Side-chain swaps in a minibinder against a Knr4/Smi1-like protein

The surface this binder covers is made largely of loops and short stretches of strand. One side offers aromatic rings, a cysteine and an aspartate, while the other offers a histidine, an isoleucine and an alanine-rich loop ending in a glutamate. It belongs to a Knr4/Smi1-like domain-containing protein from Actinomycetes.

Target sequence: MGGVWAGVRERVLALRAAPNRRAVFGAYFKECGHGFALRPVLTEEQVEAVERRRGVTFPAEYRAFLLEVGAGGAGPDYGLFPVDPGEDAAPSGTDADADADTDADTDADIDTAPPLFRPERTAEWEEHQSAEPQRSAYGDTAGEAARFRADHAAWDARDDELLAALTDGALYVSEQGCAYYTLLALTGPERGTMWHDARAAAEGVIPVELAGSAERVTFAQWYVHWLTIAERRAWEEPARKEAGA

Starting minibinder, 92 residues: SDLLAELRKDIIVESIEKETEGEGENIKVRLTIKLSPNNEATREFIDFIRPYAEDRFGDRFSYDGETGTITVDLKDADELQHALFMLKPVLR

Backbone model:
């Protein structure tokens, strides 16, 4: 049954007419609000071209989203990064999406084949964080200062390596603001599940959780959860201004 | 990401206060975080998060540069979760 996306595009686009639509977080933020707009869906040929270009096979729910809902736009937080179908597969109208090059595929796919997504490496990185050389552990001589600088430089180089590896095998699908992002696992046992890139907060890569549950969240669960909340909020009557009296 | 990690090392957190009313999904929380004012790292951090905090929380987010005080009123568990992510650099 391929019904999870049935009617979802229409539900999202309908929110443009909702009386309380501006209360939905991220929808109308200045430069990056999605306004409940959705890019055109991709054809099967276009999805295949993207998959070949990136050397990946998209998880089934996300792949179906691209075919049935849209190739970016409205979604949780500030919305979904666009997916560029490429020049040889794009209709002429898609050139209006020149900004698509700032999307998820430019962030995630520098190399041709994604490695294994290994979120358990967050614990390894956290252990490395706890081993940061502290200046207070070194003496005040010039030799001790030089040793601290050398130790810290080595620690920093290893930290960079660990941080870069934390997002291997994952696709950036959305931004939350403040340098936090939402990832879709592309490979390994967690393939198809949603993760926070919370490295900016020194939390590493951690699973998305909904409704206080520790169960893994799939792309469709993540998107539909947002849509359900967005619809509930957007169709309310706007709050009365009298509350400020 | 390296910018926020470096900034948090130089930010001086003087106090964190959390006032909670209710529980569960309808929990209401006021976070009050006092940072040392006139600290360059504090200014850079606030400048970085302010547009996002104002978009997510509206006028329920404020920063007083004279006292170095962040105040945010969170109206449910969803907002609390997002505020904890946004403010993690100063909630350690």
């Amino acid at each position: 049954m391929g019904g999870v996306w049935a009617g979802v595009r229409e539900r999202v686009l309908a929110l443009r007419a909702a009386p309380n639509r501006r209360a939905v977080f991220g929808a109308y933020f200045k430069e990056c609000g999605h306004g409940f707009a959705l890019r055109p869906v991709l054809t099967e040929e276009q999805v295949e071209a993207v998959e070949r270009r990136r050397g990946v096979t998209f998880p089934a729910e996300y792949r179906a989203f691209l075919l049935e809902v849209g190739a970016g736009g409205a979604g949780p937080d500030y919305g979904l990064f666009p997916v560029d179908p490429g020049e040889d597969a794009a209709p002429s109208g898609t050139d209006a999406d020149a900004d698509a090059d700032t999307d998820a595929d430019t962030d995630a796919d520098i190399d041709t084949a994604p490695p294994l997504f290994r979120p358990e490496r967050t614990a390894e990185w956290e252990e490395h964080q706890s081993a940061e050389p502290q200046r207070s552990a070194y003496g005040d001589t010039a030799g001790e200062a030089a040793r601290f600088r050398a130790d810290h430089a080595a620690w920093d180089a290893r930290d960079d390596e660990l941080l870069a590896a934390l997002t291997d095998g994952a696709l950036y699908v959305s931004e939350q603001g403040c340098a936090y992002y939402t990832l879709l696992a592309l490979t390994g046992p967690e393939r198809g599940t949603m993760w926070h890139d919370a490295r900016a907060a020194a939390e590493g890569v951690i699973p998305v959780e909904l409704a206080g549950s520790a169960e893994r969240v799939t792309f469709a669960q993540w998107y539909v959860h947002w849509l359900t909340i967005a619809e509930r909020r957007a169709w309310e009557e706007p709050a009365r201004k009298e509350a400020g009296a | 990401s390296d910018l926020l990690a470096e900034l948090r090392k130089d930010i001086i957190v003087e106090s964190i206060e959390k006032e909670t009313e209710g529980e569960g999904e309808n929990i209401k929380v006021r976070l009050t975080i006092k940072l040392s004012p006139n600290n360059e790292a504090t200014r850079e951090f606030i400048d970085f998060i302010r547009p996002y905090a104002e978009d997510r929380f509206g006028d329920r987010f404020s920063y007083d540069g004279e006292t170095g005080t962040i105040t945010v009123d969170l109206k449910d568990a969803d907002e609390l979760q997002h505020a904890l992510f946004m403010l993690k650099p100063v909630l350690r």

All structures and outcomes here are computed rather than measured, with each effect judged by comparing predicted interfaces.

At the start, the binder's helix 2 lies against target Phe25, Phe29, Tyr78 and Cys178. Helix 3 meets target Tyr180, His196 and Ile206, and helix 1 touches the alanine-rich loop at Ala200. Each trial swaps binder residues in the working design, meaning the best so far, and is compared with it.

1. For the Lys9→Trp and Phe85→Tyr variant, the predicted affinity declines. In helix 1, Trp9 reaches target Ala200, where the lysine had no steady partner. In helix 3, Phe85 lay against target Tyr180, His196 and Ile206, with a backbone hydrogen bond to Tyr180. Tyr85 keeps only His196, to which it now hydrogen-bonds. The hydroxyl may draw the ring out of place, though either swap could be responsible, and both are dropped.

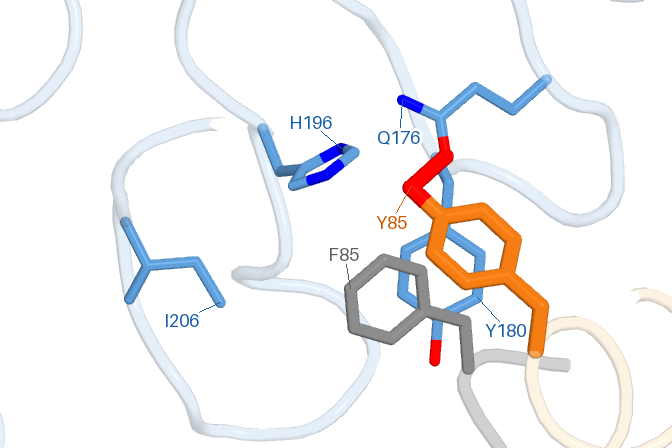
Phe85→Tyr beside target Tyr180, His196 and Ile206, with the old side chain gray, the new one orange and target residues blue. In every panel, a dashed line is a polar contact in that particular model; a bond that most other predictions lack is treated as absent in the text.

2. Lys9→Thr, Phe48→Tyr, Ile49→Phe and Asp55→Trp: a far worse binder in the prediction. Lys9 had no steady contact, but in helix 2, Phe48 and Ile49 rested on target Cys178, and Asp55 met target Phe25, Phe29 and Tyr78. Larger side chains may crowd this face, although the variant cannot be placed reliably enough to tell. The starting design stays.

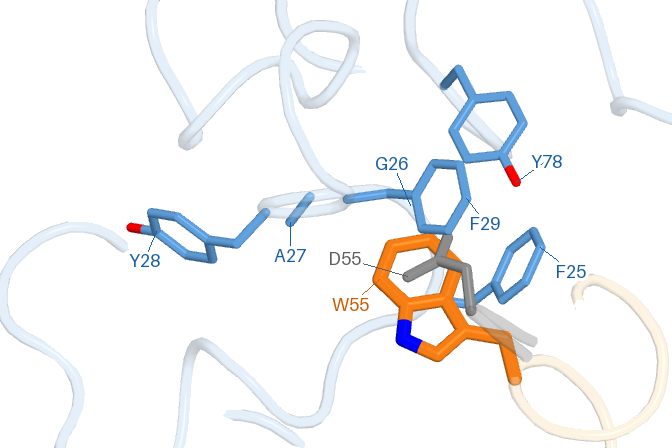
Asp55→Trp with target Phe25, Phe29 and Tyr78.

3. For this binder, Phe85→Leu is predicted to help binding. Leu85 gives up target Ile206 but still touches Tyr180 and His196 and keeps the backbone hydrogen bond. In helix 1, binder Leu4 and Ala5 settle onto target Ala201 and Ala202, respectively. A smaller hydrophobic side chain may let the binder seat more comfortably than a ring does. Leu85 joins the working design.

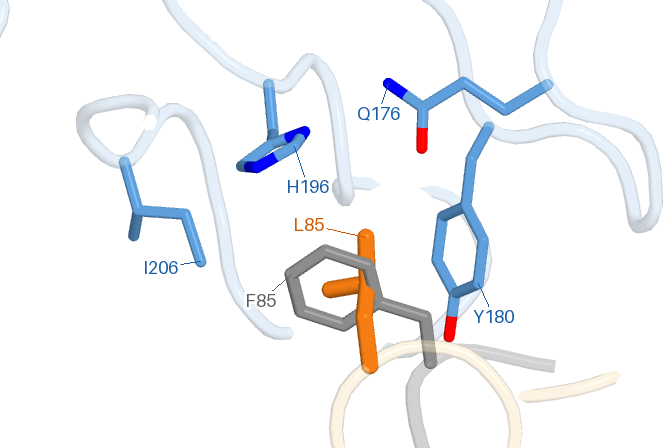
Phe85→Leu with target Gln176, Tyr180, His196 and Ile206.

4. With Asp2→Tyr and Leu4→Ile, the modelled affinity falls. Asp2, in the binder's opening loop, only grazed target Ala200, whereas Tyr2 lies against target Tyr172 and Tyr181. Position 4 moves from target Ala201 to Arg199. Binder Arg8 loses its hydrogen bond to target Ala201 and its salt bridge to Glu203, which pairs with binder Lys88 instead. The disturbance to helix 1 may outweigh the gains, and neither swap is kept.

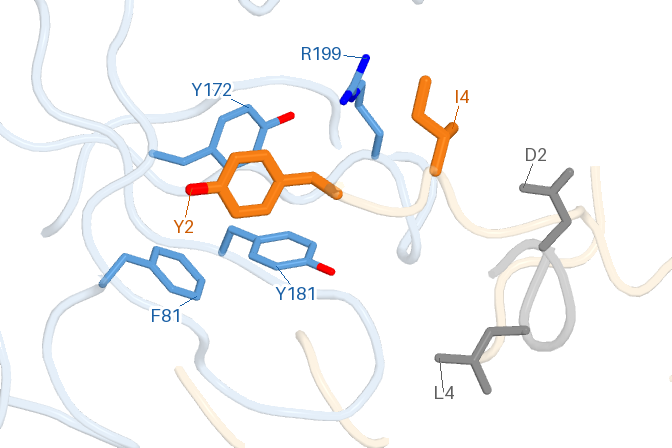
Asp2→Tyr and Leu4→Ile near target Tyr172, Tyr181 and Arg199, with the old binder laid onto the new pose.

5. Ser1→Arg: about the same predicted binding. The serine hardly reached target Ala200, while the arginine forms salt bridges with target Asp156 and Asp159. Charge pairs at a flexible chain end may barely repay the cost of shedding water and holding still. Ser1 stays.

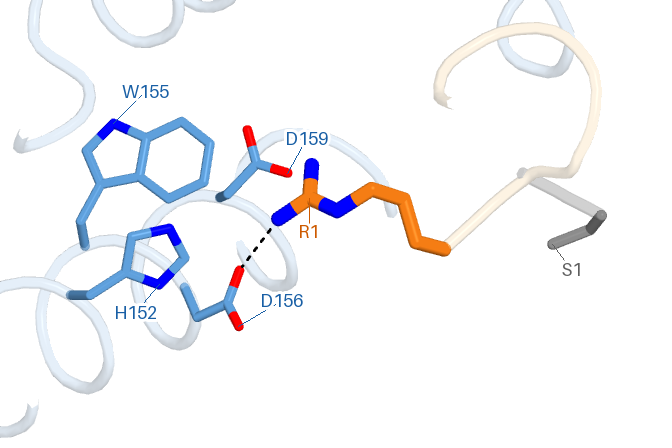
Ser1→Arg near target Asp156 and Asp159, with the old binder laid onto the new pose.

6. Together, Asp2→Thr, Arg8→Ile, Tyr52→Asn and Leu85→Ser are predicted to hinder binding severely. No dependable pose emerges, so only the old contacts offer clues. Asp2 was peripheral, but Arg8 bonded to target Ala201 and Glu203, Tyr52 in helix 2 nestled among target Phe29, Tyr78, Gly177 and Cys178, and Leu85 covered target Tyr180 and His196. Small polar residues at 52 and 85 plausibly sacrifice much of that packing. The swaps are discarded.

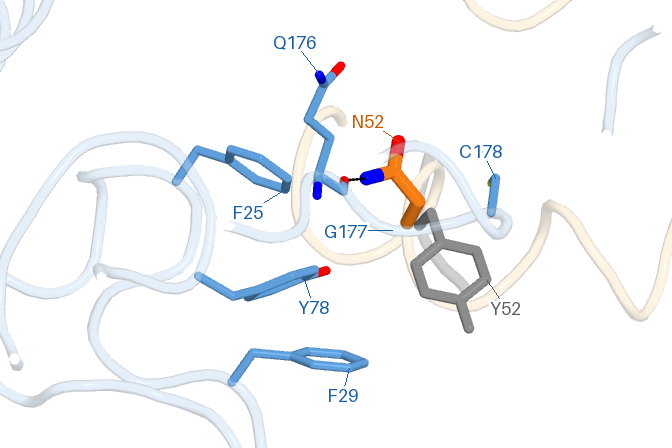
Tyr52→Asn with target Phe29, Tyr78, Gly177 and Cys178.

7. For the Ala5→Lys and Leu85→Ile variant, the computed affinity improves. Ala5 touched target Ala202 and shared a backbone hydrogen bond with Ala200, whereas Lys5 forms a salt bridge with target Asp159. Ile85 retains the leucine's contacts and recovers target Ile206. Elsewhere, binder Asp78 gains a hydrogen bond to the backbone of target Ala211, while binder Arg8 trades its polar contacts for packing against target Ala202. Either swap could supply the benefit, and both are carried forward.

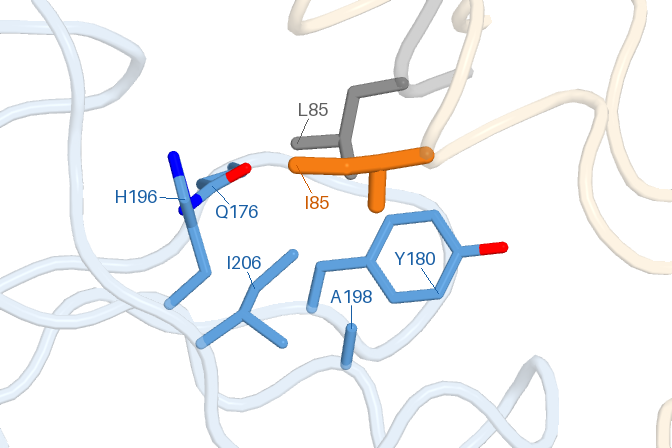
Leu85→Ile with target Tyr180, His196 and Ile206.

8. Asp2→Leu: a far worse predicted binder. The aspartate had no lasting contact with the target, and the variant has no trustworthy pose, so the contacts do not explain the drop. The working design is unchanged.

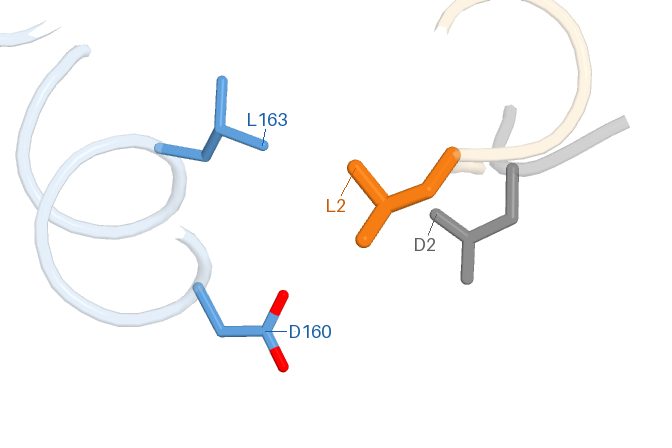
Asp2→Leu with target Asp160 and Leu163.

9. For this binder, Tyr52→Glu is expected to hinder binding greatly. The tyrosine touched target Phe29, Tyr78, Gly177 and Cys178, but the glutamate reaches only Gly177. Binder Gln81 also stops packing against target His196. A carboxylate is probably a poor substitute for a broad ring in this largely nonpolar spot, and Tyr52 is retained.

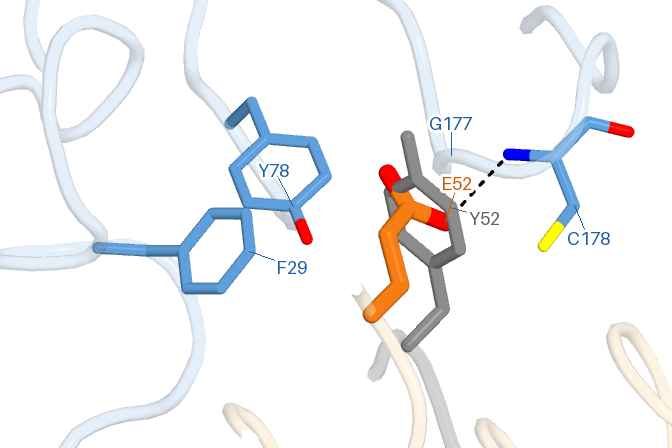
Tyr52→Glu with target Phe29, Tyr78, Gly177 and Cys178.

10. With Asp2→Leu, Leu3→Pro, Arg50→Gln and Ile85→Leu, the predicted affinity rises. Leu2 now lies against target Leu163 and Arg199, while positions 3 and 50 have no steady partner before or after. Leu85 lets go of target Ile206, and binder Met86 loses a backbone hydrogen bond to target Tyr180, but binder Lys5 and Arg8 gain hydrogen bonds to the backbone of target Ala200 and Ala201. Since Asp2→Leu alone fared badly, its effect appears to depend on its companions, perhaps because Pro3 stiffens the opening loop. All four swaps enter the working design.

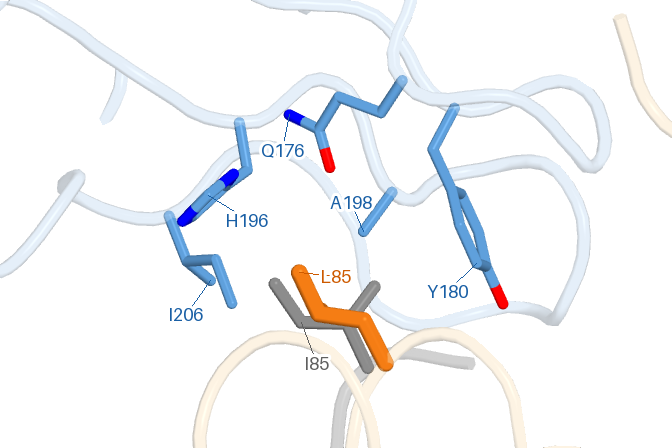
Ile85→Leu with target Tyr180, His196 and Ile206.

11. Pro51→Tyr and Asp55→Leu: a much worse binder, as modelled. In helix 2, position 51 moves from target Phe29 to Cys178. Leu55 still touches target Phe25 and Phe29 but cannot make the aspartate's hydrogen bonds to Tyr78 and the Gly26 backbone. The binder shifts, losing its Leu2 contacts and the salt bridge from Lys5 to target Asp159. Added bulk and lost polarity could each contribute, and both swaps are dropped.

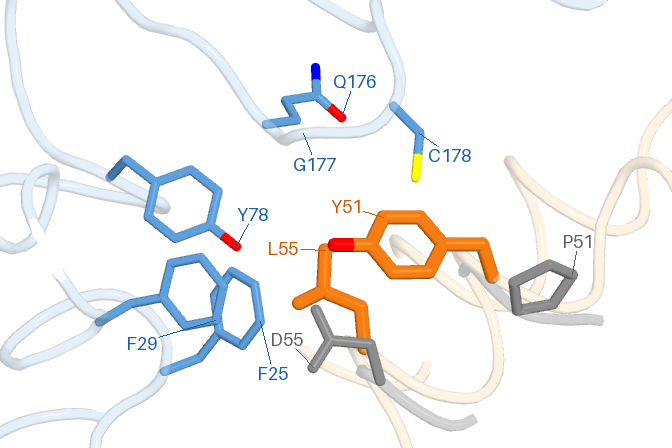
Asp55→Leu and Pro51→Tyr near target Phe25, Phe29, Tyr78 and Cys178, with the old binder laid onto the new pose.

12. On its own, Asp55→Trp is predicted to hinder binding sharply. The tryptophan lies against target Phe25, Phe29 and Tyr78 and even hydrogen-bonds to Tyr78, but the bond to the Gly26 backbone is gone. The pose shifts again, pulling binder Leu2 off target Leu163 and Arg199. Despite its aromatic neighbours, this position seems to suit a compact hydrogen-bond acceptor. Asp55 stays.

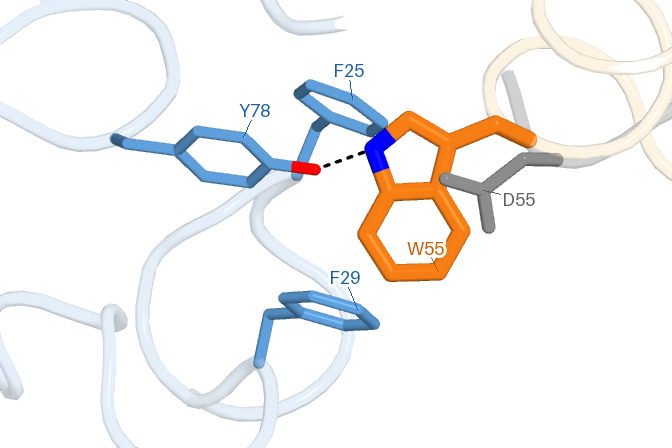
Asp55→Trp near target Phe25, Phe29 and Tyr78, with the old binder laid onto the new pose.

13. For the Gln81→Arg and Pro89→Val variant, the computed affinity declines steeply. In helix 3, Gln81 hydrogen-bonded to target His196 and the Glu209 backbone, and Pro89 rested on target Ala201. Arginine may be too long to reproduce the amide's bonds, but the new pose is uncertain and the swaps cannot be judged separately. Neither is kept.

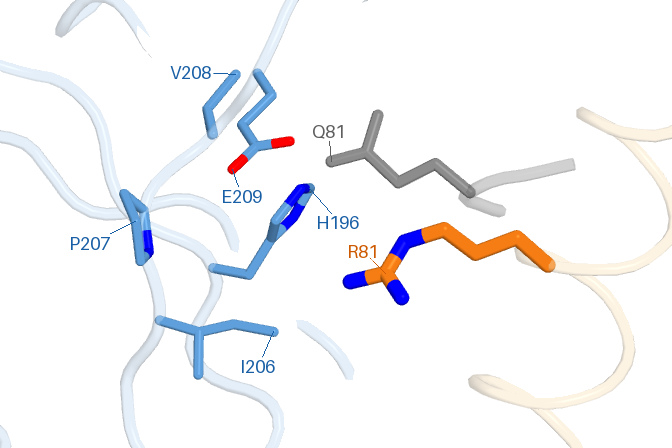
Gln81→Arg with target His196, Ile206 and Glu209.

14. Ser1→Glu, Pro51→Trp, Asp55→Val and Arg56→Ile: a far weaker binder by prediction, with no reliable placement. Ser1 had no steady partner, while the other three lined target Phe25 and Phe29. Valine cannot supply the hydrogen bonds of Asp55, nor isoleucine the salt bridge from Arg56 to target Asp77, which may account for the loss. The working design stands.

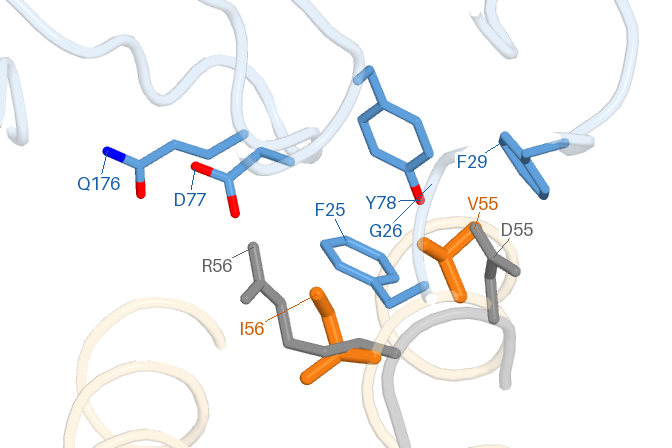
Asp55→Val and Arg56→Ile near target Phe25, Gly26, Asp77 and Tyr78, with the variant laid onto the earlier design's pose.

15. For this binder, Leu2→Val, Arg8→Leu, Phe48→Lys and Pro89→Val are expected to hinder binding badly. The old residues met the target at Leu163 and Arg199 (Leu2), Ala201 (Arg8 and Pro89) and Cys178 (Phe48). Placing a charge by the cysteine and removing the arginine's hydrogen bond may both be costly, though there is no credible pose to check. These swaps are set aside.

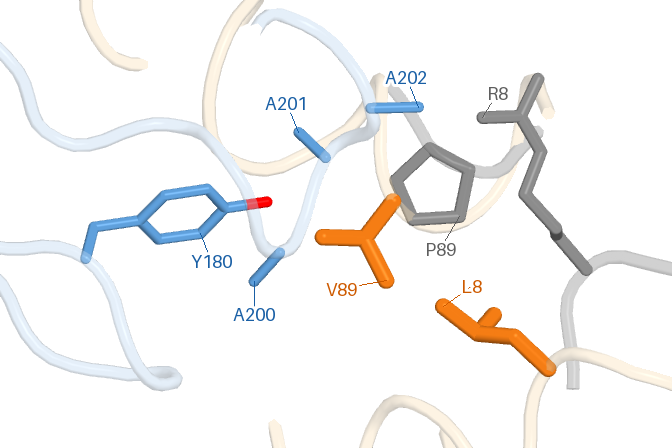
Pro89→Val and Arg8→Leu with target Tyr180, Ala200, Ala201 and Ala202.

The best design overall comes from trial 10 and is predicted to bind far better than the start, with a confidently modelled interface. It carries Asp2→Leu, Leu3→Pro, Ala5→Lys, Arg50→Gln and Phe85→Leu.

Final sequence: SLPLKELRKDIIVESIEKETEGEGENIKVRLTIKLSPNNEATREFIDFIQPYAEDRFGDRFSYDGETGTITVDLKDADELQHALLMLKPVLR

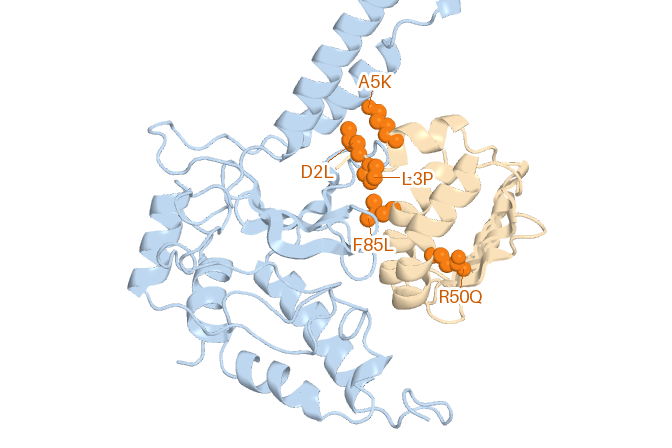
The whole final complex, with the target pale blue, the binder pale orange and side chains that differ from the start as orange spheres.

Against this target, the predictions most clearly favor a ring at binder position 52 and a small hydrogen-bonding side chain at 55, as Tyr52 and Asp55 provide beside target Phe29 and Tyr78. At binder position 85, facing target Tyr180 and His196, they favor a medium aliphatic residue: leucine beats phenylalanine, while leucine and isoleucine are never compared in isolation.

Evidence from grouped swaps is less direct. It supports keeping hydrophobic residues at binder positions 48 and 49 over target Cys178, prolines at 51 and 89, and Gln81 beside target His196. It also supports positive charges at binder positions 5 and 56, opposite target Asp159 and Asp77. The predictions discourage a carboxylate at 52, bulk or lost hydrogen bonding at 55, and leucine at 2 without its accompanying swaps.